# Substitutions in a nanobody against a Chloroflexota 3D domain-containing protein

The target is a 3D domain-containing protein from Chloroflexota.

Target sequence: MQDPVNEVLSYGTRLVYRTVDTPDGPREYWRKLRMYATSYHPAALGGDDVTATGARLTKGIVAINPRIVPYGTVLYVEGYGEGLAADTGGPRSTPYWIDLGYDDDNYRRWSRYVDVYLLAPPPENIPLLLP

Starting nanobody, numbered sequentially rather than by an antibody scheme: QVQLVESGGGLVQAGGSLRLSCAASGFTLSNYDVRWYRQAPGKEREWVAAIIHGVGSSYYADSVKGRFTISRDNAKNTVYLQMNSLKPEDTAVYYCNVVEYLGYGRRNQYWGQGTQVTVSA

Computed backbone of the complex, before any changes:
């Protein structure tokens, strides 16, 4: 049985939106991914808190594989909250990985698979074919 | 041994242009994120621009958007910063920076020695 949320290009080029309940109310999403989540914070990076896209690393910034999740994507992970895809990192054992950003004083360790909801609206110029 | 060498700095009048170069040895720059930073006297070093490994998306600090362009020439293993419409507040030492991602959230950074840009009124 195929999850309809994962069917970004079912018939034609229109995205199909669905809803996820969040603590701040329902949010529409255009893609749902199962990703291996880890976490990071500036002290683990020697104090350099500038991400790949120039954002400052704080809670709410996430690192992604840009071939899977476009930069500029706003996403939701239960237990973490809303994130902005604004960083990247080195290779992992799966291309479906996410690194959840924190400040030094609110860091929480993550080491598990999670559902990642890519929230509407999608960033500009998403590829017509998504992996 | 990894080495980054910046060049192309100098004195220029406001409204003018300069192109900075960052040439690398010991790295294939297209495999890494390359960033430009700058440091004015009495100020902290600040991020200016980045070009991302792979497809090469570019990002800019708000203070330079629309005026500066970062680019890469893979054949020369060199990254450029084209600086147009320069202002006196762009006066700084400009540094090239390479990020090596090691996994598990770890990173190494490599820095050049910098090139001076001075913009006169």
């Amino acid at each position: 049985m195929q999850d309809p949320v994962n069917e970004v290009l079912s018939y034609g080029t229109r995205l199909v939106y669905r809803t996820v309940d969040t603590p701040d109310g329902p949010r529409e999403y255009w893609r749902k991914l199962r990703m291996y989540a880890t976490s990071y914070h500036p002290a683990a990076l020697g104090g350099d808190d500038v991400t790949a896209t120039g954002a400052r690393l704080t809670k709410g910034i996430v690192a992604i594989n840009p071939r899977i999740v476009p930069y500029g994507t706003v996403l939701y992970v239960e237990g973490y909250g809303e994130g902005l895809a604004a960083d990247t990192g080195g290779p992992r054992s799966t291309p479906y990985w996410i690194d959840l950003g924190y400040d030094d004083d609110n860091y929480r360790r993550w080491s598990r698979y999670v559902d990642v909801y890519l929230l509407a609206p999608p960033p500009e110029n998403i590829p017509l074919l998504l992996p | 041994q990894v080495q980054l060498v910046e060049s192309g700095g100098g004195l220029v009048q406001a409204g003018g242009s300069l192109r900075l170069s960052c040439a690398a040895s010991g790295f294939t720059l297209s495999n890494y994120d390359v960033r430009w930073y700058r440091q004015a006297p009495g100020k902290e070093r600040e991020w200016v621009a980045a070009i991302i490994h792979g497809v090469g998306s570019s990002y800019y600090a708000d203070s330079v958007k629309g005026r500066f362009t970062i680019s890469r020439d893979n054949a020369k293993n060199t990254v450029y910063l084209q600086m147009n419409s320069l202002k006196p507040e762009d006066t700084a030492v400009y540094y090239c920076n390479v990020v090596e991602y090691l996994g598990y959230g770890r990173r190494n950074q490599y820095w050049g020695q910098g090139t001076q840009v001075t913009v006169s009124a």

All structures and binding effects described here are computed; none has been measured.

## G103E

Binder Gly103, in CDR3, only grazes target Gly90 and Arg92. With glutamate here, the predicted hold on the target is much tighter. Glu103 merely brushes target Pro91, so direct contacts do not explain the gain. This mutant becomes the running best.

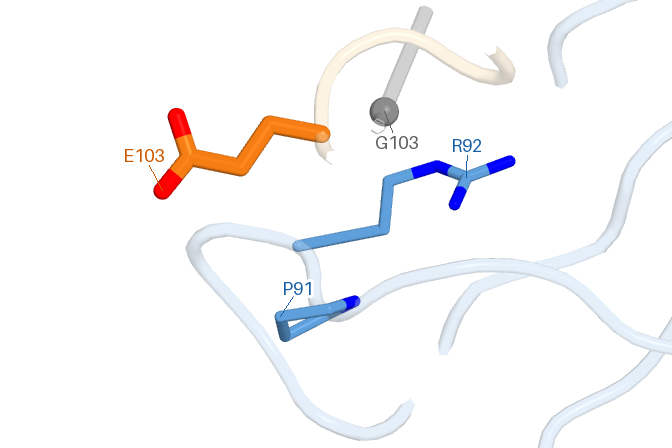
G103E beside target Pro91 and Arg92, with the old residue gray, the new one orange and target residues blue. These views use one predicted model apiece and draw its polar contacts as dashes; some don't hold up in repeat predictions, and the text doesn't count them.

## Q109N

Binder Gln109, in CDR3, hydrogen-bonds to target Asp48. The sequence containing Q109N is predicted to bind more loosely. Asparagine keeps the amide but is a methylene shorter, and apparently cannot reach far enough to make the bond. Gln109 stays.

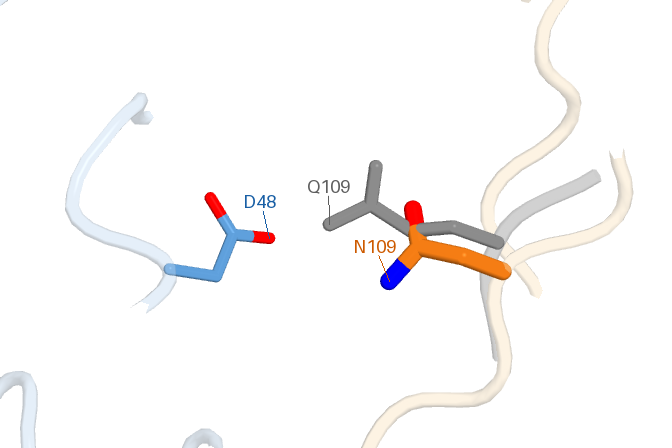
Q109N beside target Asp48.

## S57T+N108K+Q109N

Binder Ser57 (CDR2) and Asn108 (CDR3) have no lasting contact with the target, while Gln109 bonds to target Asp48. These substitutions are predicted to make the binder less potent at binding than the running best. Thr57 and Lys108 gain no partners, and Asn109 again loses the hydrogen bond, which may suffice to explain the result. The mutant is set aside.

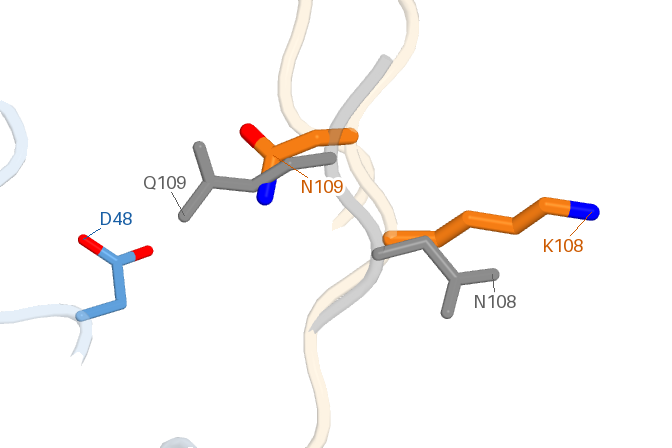
N108K and Q109N with target Asp48.

## G105T

Binder Gly105, in CDR3, lightly touches target Leu45. Relative to the running best, G105T is predicted to favor complex formation. Thr105 rests against target Tyr40. The backbones of binder Leu102 and Tyr104 now hydrogen-bond to that of target Gly90, and the Tyr104 backbone also bonds to target Arg92. Replacing flexible glycine with a β-branched residue may steady the loop in a shape suited to this pairing. G105T is carried forward with G103E.

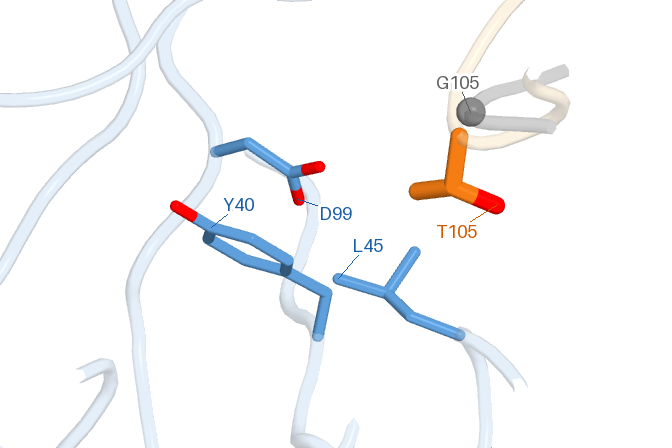
G105T with target Tyr40, Leu45 and Asp99.

## L102F+Y104R+R107F

Binder Leu102 and Tyr104 make those backbone bonds, and Tyr104 also lies against target Arg92. Binder Arg107, also in CDR3, leans on target Leu45, forms a salt bridge with target Asp87 and hydrogen-bonds to the backbone of target Thr88. The L102F+Y104R+R107F form is expected to grip far less tightly. No reliable bound arrangement emerges. Phenylalanine cannot supply arginine's polar bonds, but the substitutions' effects cannot be separated. None is kept.

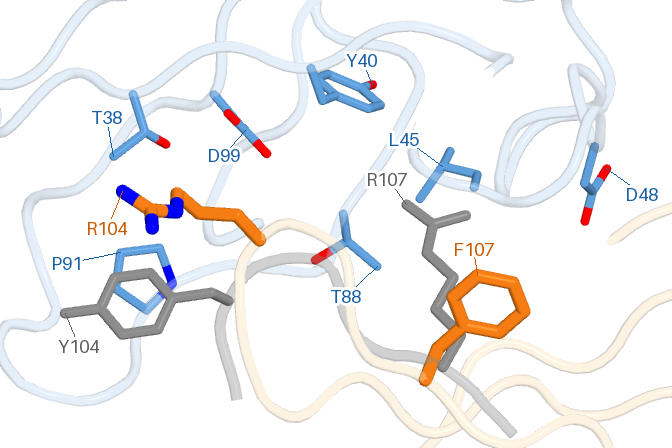
Y104R and R107F amid target residues including Tyr40, Leu45, Thr88 and Pro91.

## R35F

Binder Arg35, in CDR1, forms a salt bridge with target Asp48 and a hydrogen bond to the backbone of target Val50. With R35F, predicted binding weakens sharply. The binder can no longer be placed with confidence, probably because an uncharged ring replaces neither interaction. Arg35 stays.

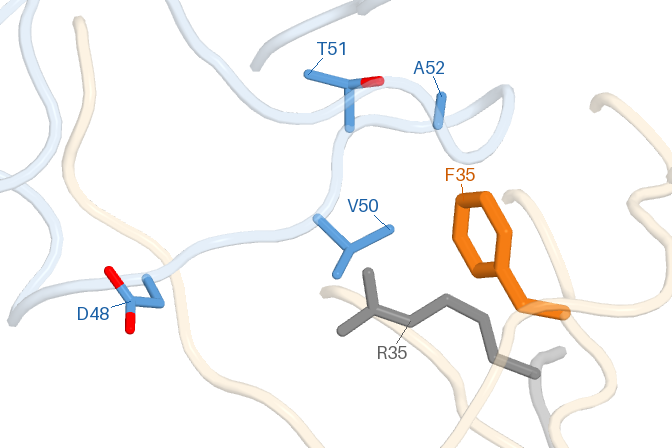
R35F with target Asp48, Val50, Thr51 and Ala52.

## R107H

Binder Arg107 engages target Leu45, Asp87 and Thr88. With histidine in its place, the computed hold is much looser. His107 keeps only the Leu45 contact, being probably too short and too weakly charged for the others. Binder Tyr104 newly meets target Thr38, and binder Thr105 packs against and hydrogen-bonds to target Asp99, but these gains do not compensate. Arg107 is retained.

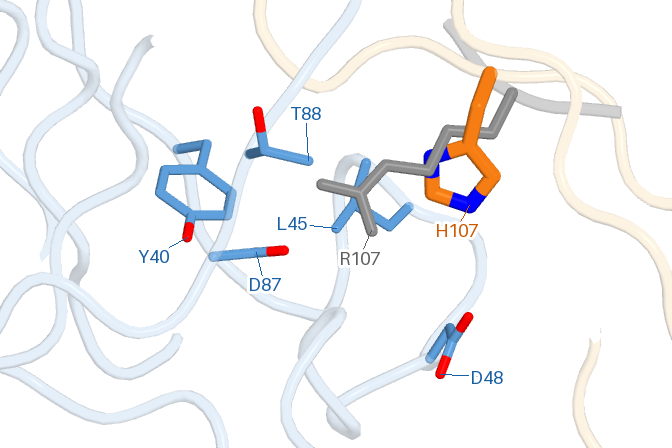
R107H with target Tyr40, Leu45, Asp48, Asp87 and Thr88.

## Y101L

Binder Tyr101, in CDR3, lies against target Thr88 and Gly89. The sequence containing Y101L is modelled as binding far more loosely. Leu101 touches only Gly89, and binder Arg107 loses its bonds to target Asp87 and Thr88. The flat tyrosine ring may both cover this target loop and help position the arginine. The running best is unchanged.

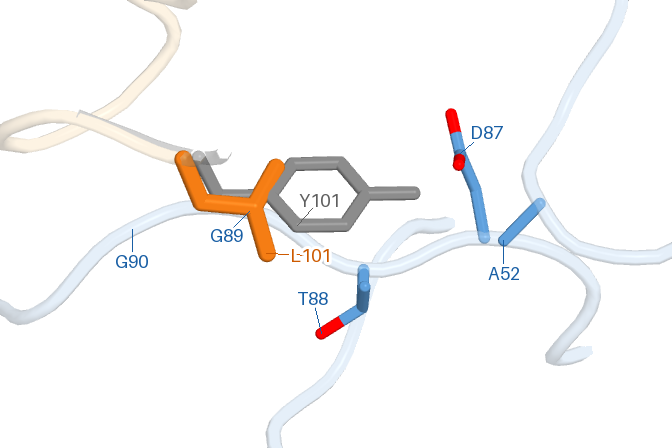
Y101L with target Ala52 and Asp87 through Gly90.

## Y101A

This substitution removes the binder ring that covers target Thr88 and Gly89. Y101A is predicted to leave the binder less potent at binding than the running best.

Ala101 makes no persistent contact, and the binder shifts. Its Trp47 leaves target Thr53, and its Glu103 replaces Leu102 and Tyr104 in backbone pairing with target Gly90. Binder Asp33 gains a hydrogen bond to target Thr88, and binder His53 meets target Pro66. This rearrangement may explain why alanine costs less than leucine. Tyr101 stays.

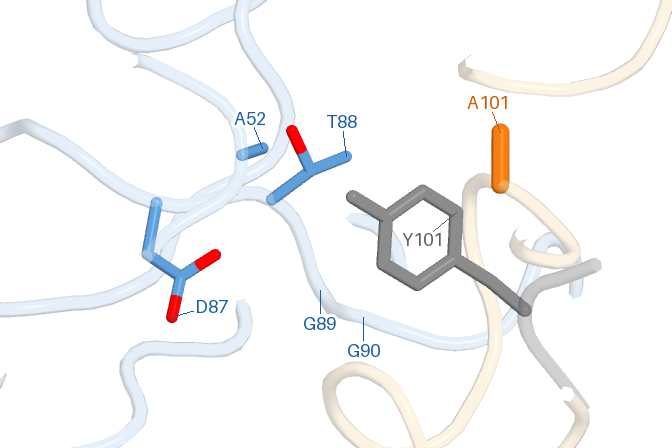
Y101A with target Ala52 and Asp87 through Gly90.

## Y101H+L102A+Y104W

Binder Tyr101, Leu102 and Tyr104 run along target Thr88, Gly89, Gly90 and Arg92. Relative to the running best, this mutant is predicted to strongly disfavor complex formation. It yields no dependable model of the complex, and the loss cannot be assigned to any one substitution. It is dropped.

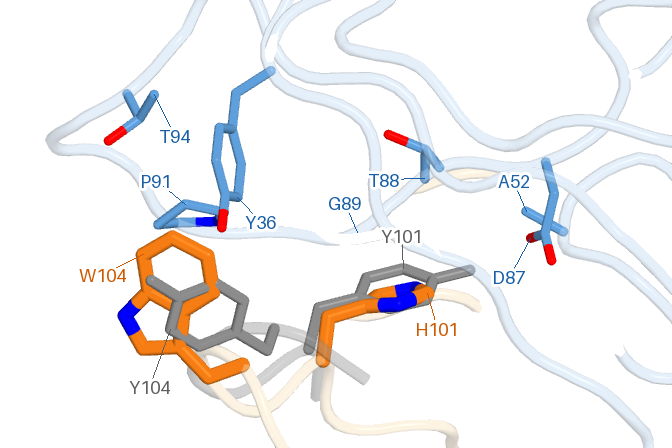
Y101H and Y104W amid target residues including Tyr36, Thr88, Gly89 and Pro91.

## R107V

Binder Arg107 offers its aliphatic stem and charged tip to target Leu45, Asp87 and Thr88. The R107V form is expected to grip much less tightly. Its position on the target is uncertain, but short, nonpolar valine presumably forfeits both the salt bridge and the hydrogen bond. Arg107 stays.

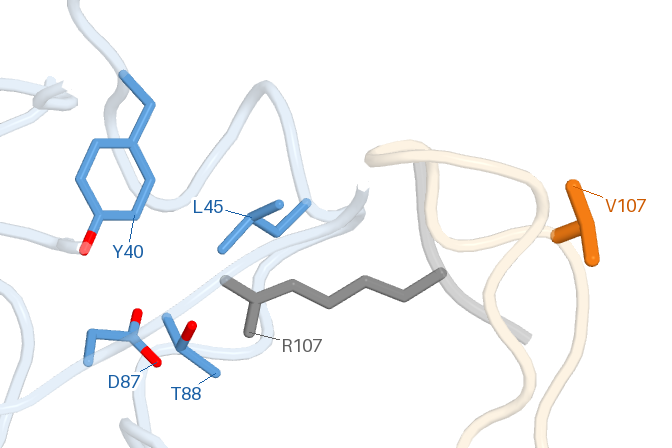
R107V, superimposed on the earlier design's pose, with target Tyr40, Leu45, Asp87 and Thr88.

## Y101H

A smaller, more polar ring replaces binder Tyr101 over target Thr88 and Gly89. With Y101H, computed binding weakens greatly. His101 keeps both contacts, but binder Arg107 loses its hydrogen bond to target Thr88 and gains a salt bridge with target Asp48. Binder Tyr104 also picks up target Thr38. As with leucine, the harm may come from disturbing Arg107. The substitution is not kept.

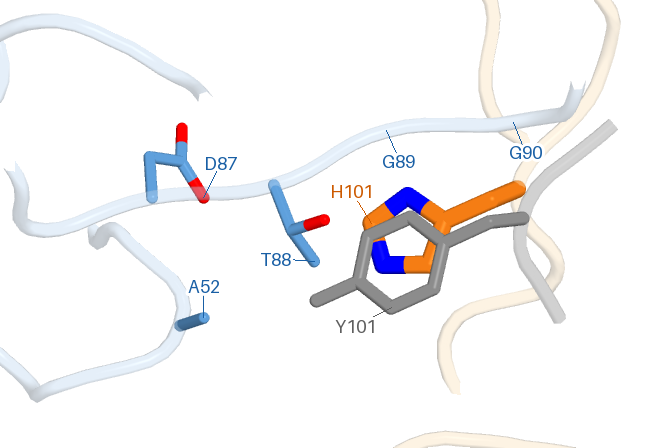
Y101H with target Ala52 and Asp87 through Gly90.

## I52P+Y104G+Q109N

Binder Ile52, in CDR2, touches target Ala52. Binder Tyr104 rests on target Arg92 and bonds through its backbone to target Gly90 and Arg92, while binder Gln109 bonds to target Asp48. With these substitutions together, the predicted hold is tighter.

Binder Pro52 and Val55 now sit against target Tyr71. Gly104 gives up the side-chain packing but keeps the backbone bonds and adds another to target Pro91, perhaps because glycine lets the loop fit more closely. Asn109 only skims Asp48. Since Q109N alone is unfavorable in an earlier design, the gain probably comes from I52P, Y104G or both. All three are carried forward.

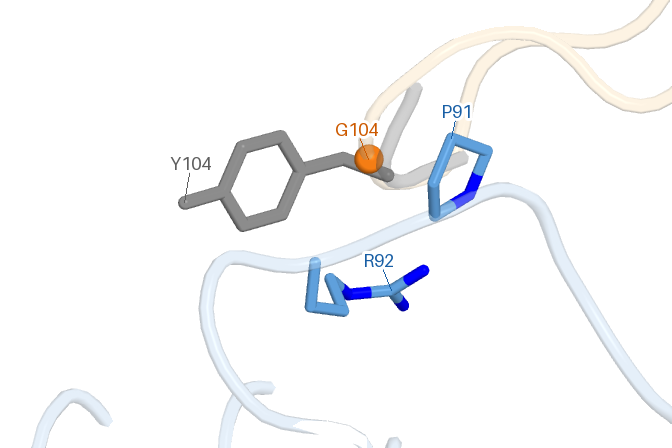
Y104G beside target Pro91 and Arg92.

## R35L+A50M+Y101N

Binder Arg35 bonds to target Asp48 and Val50, binder Ala50 (CDR2) grazes target Ala52, and binder Tyr101 covers target Thr88 and Gly89. The sequence containing R35L+A50M+Y101N is predicted to bind far more loosely. No trustworthy placement is found. Losing Arg35 and Tyr101, each sensitive alone, is a likely cause, and the effect of Met50 is unknown. The running best stands.

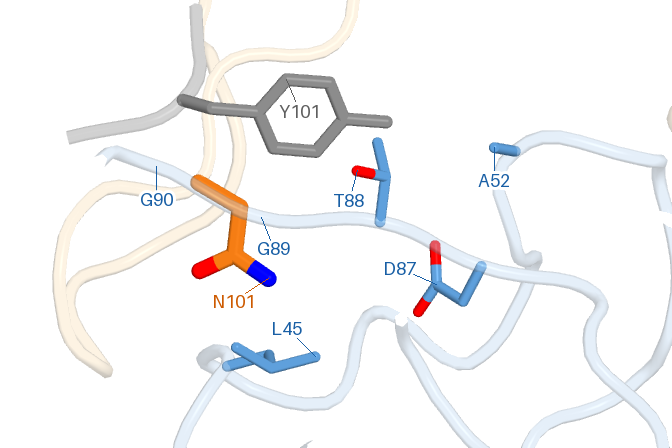
Y101N, superimposed on the earlier design's pose, with target Leu45, Ala52 and Asp87 through Gly90.

## R107Y

In the running best, Arg107 still engages target Leu45, Asp87 and Thr88. R107Y is expected to render the binder much less potent at binding. Tyr107 finds no stable partner, although binder Tyr101 gains contact with target Gly90. Bulk and a hydroxyl apparently cannot replace a long, positively charged side chain. Arg107 is retained.

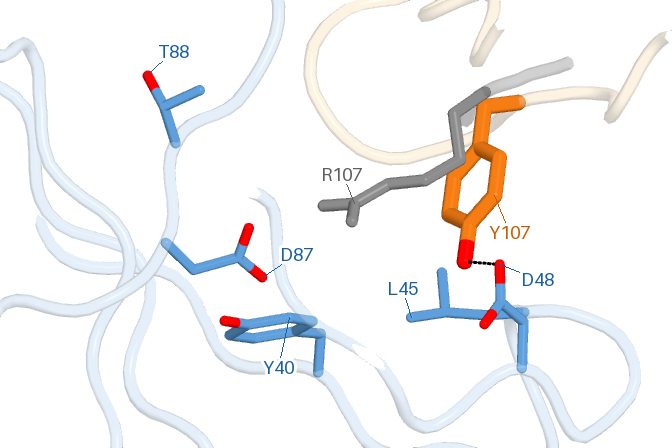
R107Y with target Tyr40, Leu45, Asp48, Asp87 and Thr88.

## Y59Q+Y101S+T105K

Binder Tyr59 (CDR2) rests on target Thr53, binder Tyr101 on target Thr88 and Gly89, and binder Thr105 on target Tyr40. Relative to the running best, the combination is computed to strongly disfavor complex formation. The bound geometry is unresolved. Losing Tyr101 probably contributes, but no substitution is isolated here. None is adopted.

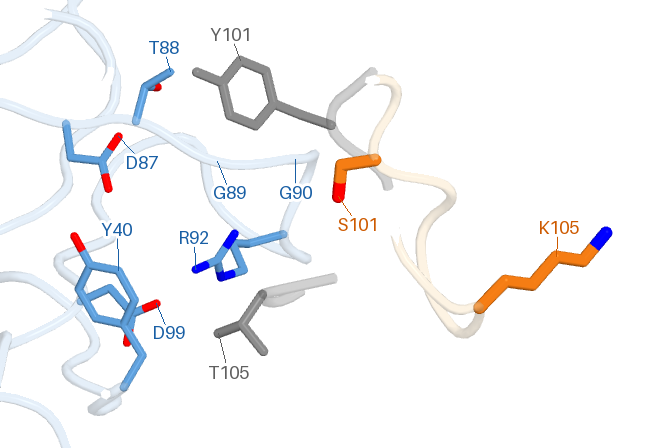
Y101S and T105K, superimposed on the earlier design's pose, amid target residues including Tyr40, Thr88, Gly89 and Asp99.

## I52P+G103E+Y104G+G105T+Q109N: the final design

The best design overall carries these five substitutions. It is predicted to bind far more tightly than the starting nanobody, and its interface is modelled with confidence.

Final sequence: QVQLVESGGGLVQAGGSLRLSCAASGFTLSNYDVRWYRQAPGKEREWVAAIPHGVGSSYYADSVKGRFTISRDNAKNTVYLQMNSLKPEDTAVYYCNVVEYLEGTRRNNYWGQGTQVTVSA

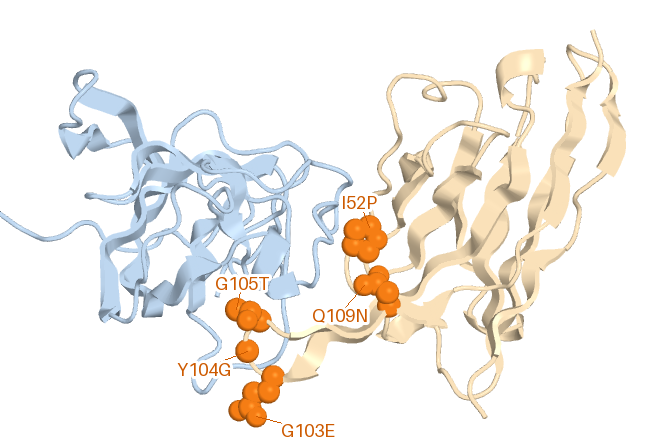
The final complex, with the target pale blue, the binder pale orange and side chains that differ from the start as orange spheres.

## What the predictions favor against this target

The predictions favor arginine at binder positions 35 and 107, where each pairs with a target aspartate (Asp48 and Asp87, respectively) and bonds to nearby target backbone. They favor tyrosine at binder position 101, which covers target Thr88 and Gly89 and seems to hold binder Arg107 in place.

The neighboring stretch of CDR3 does best when its backbone bonds to target Gly90 through Arg92. Threonine at position 105, against target Tyr40, appears to promote this, and glutamate at 103 helps for reasons the contacts do not reveal. Binder Gly104 and Pro52 are supported only in combination, with Pro52 and Val55 giving target Tyr71 a nonpolar partner. The rings of binder Trp47, in the framework, and Tyr59 complete the interface around target Thr53, although neither is tested alone.

At binder position 109, glutamine is favored in the direct comparison, even though the final design carries asparagine. Above all, the predictions argue against phenylalanine at binder position 35, against histidine, valine or tyrosine at 107, and against leucine, alanine or histidine at 101.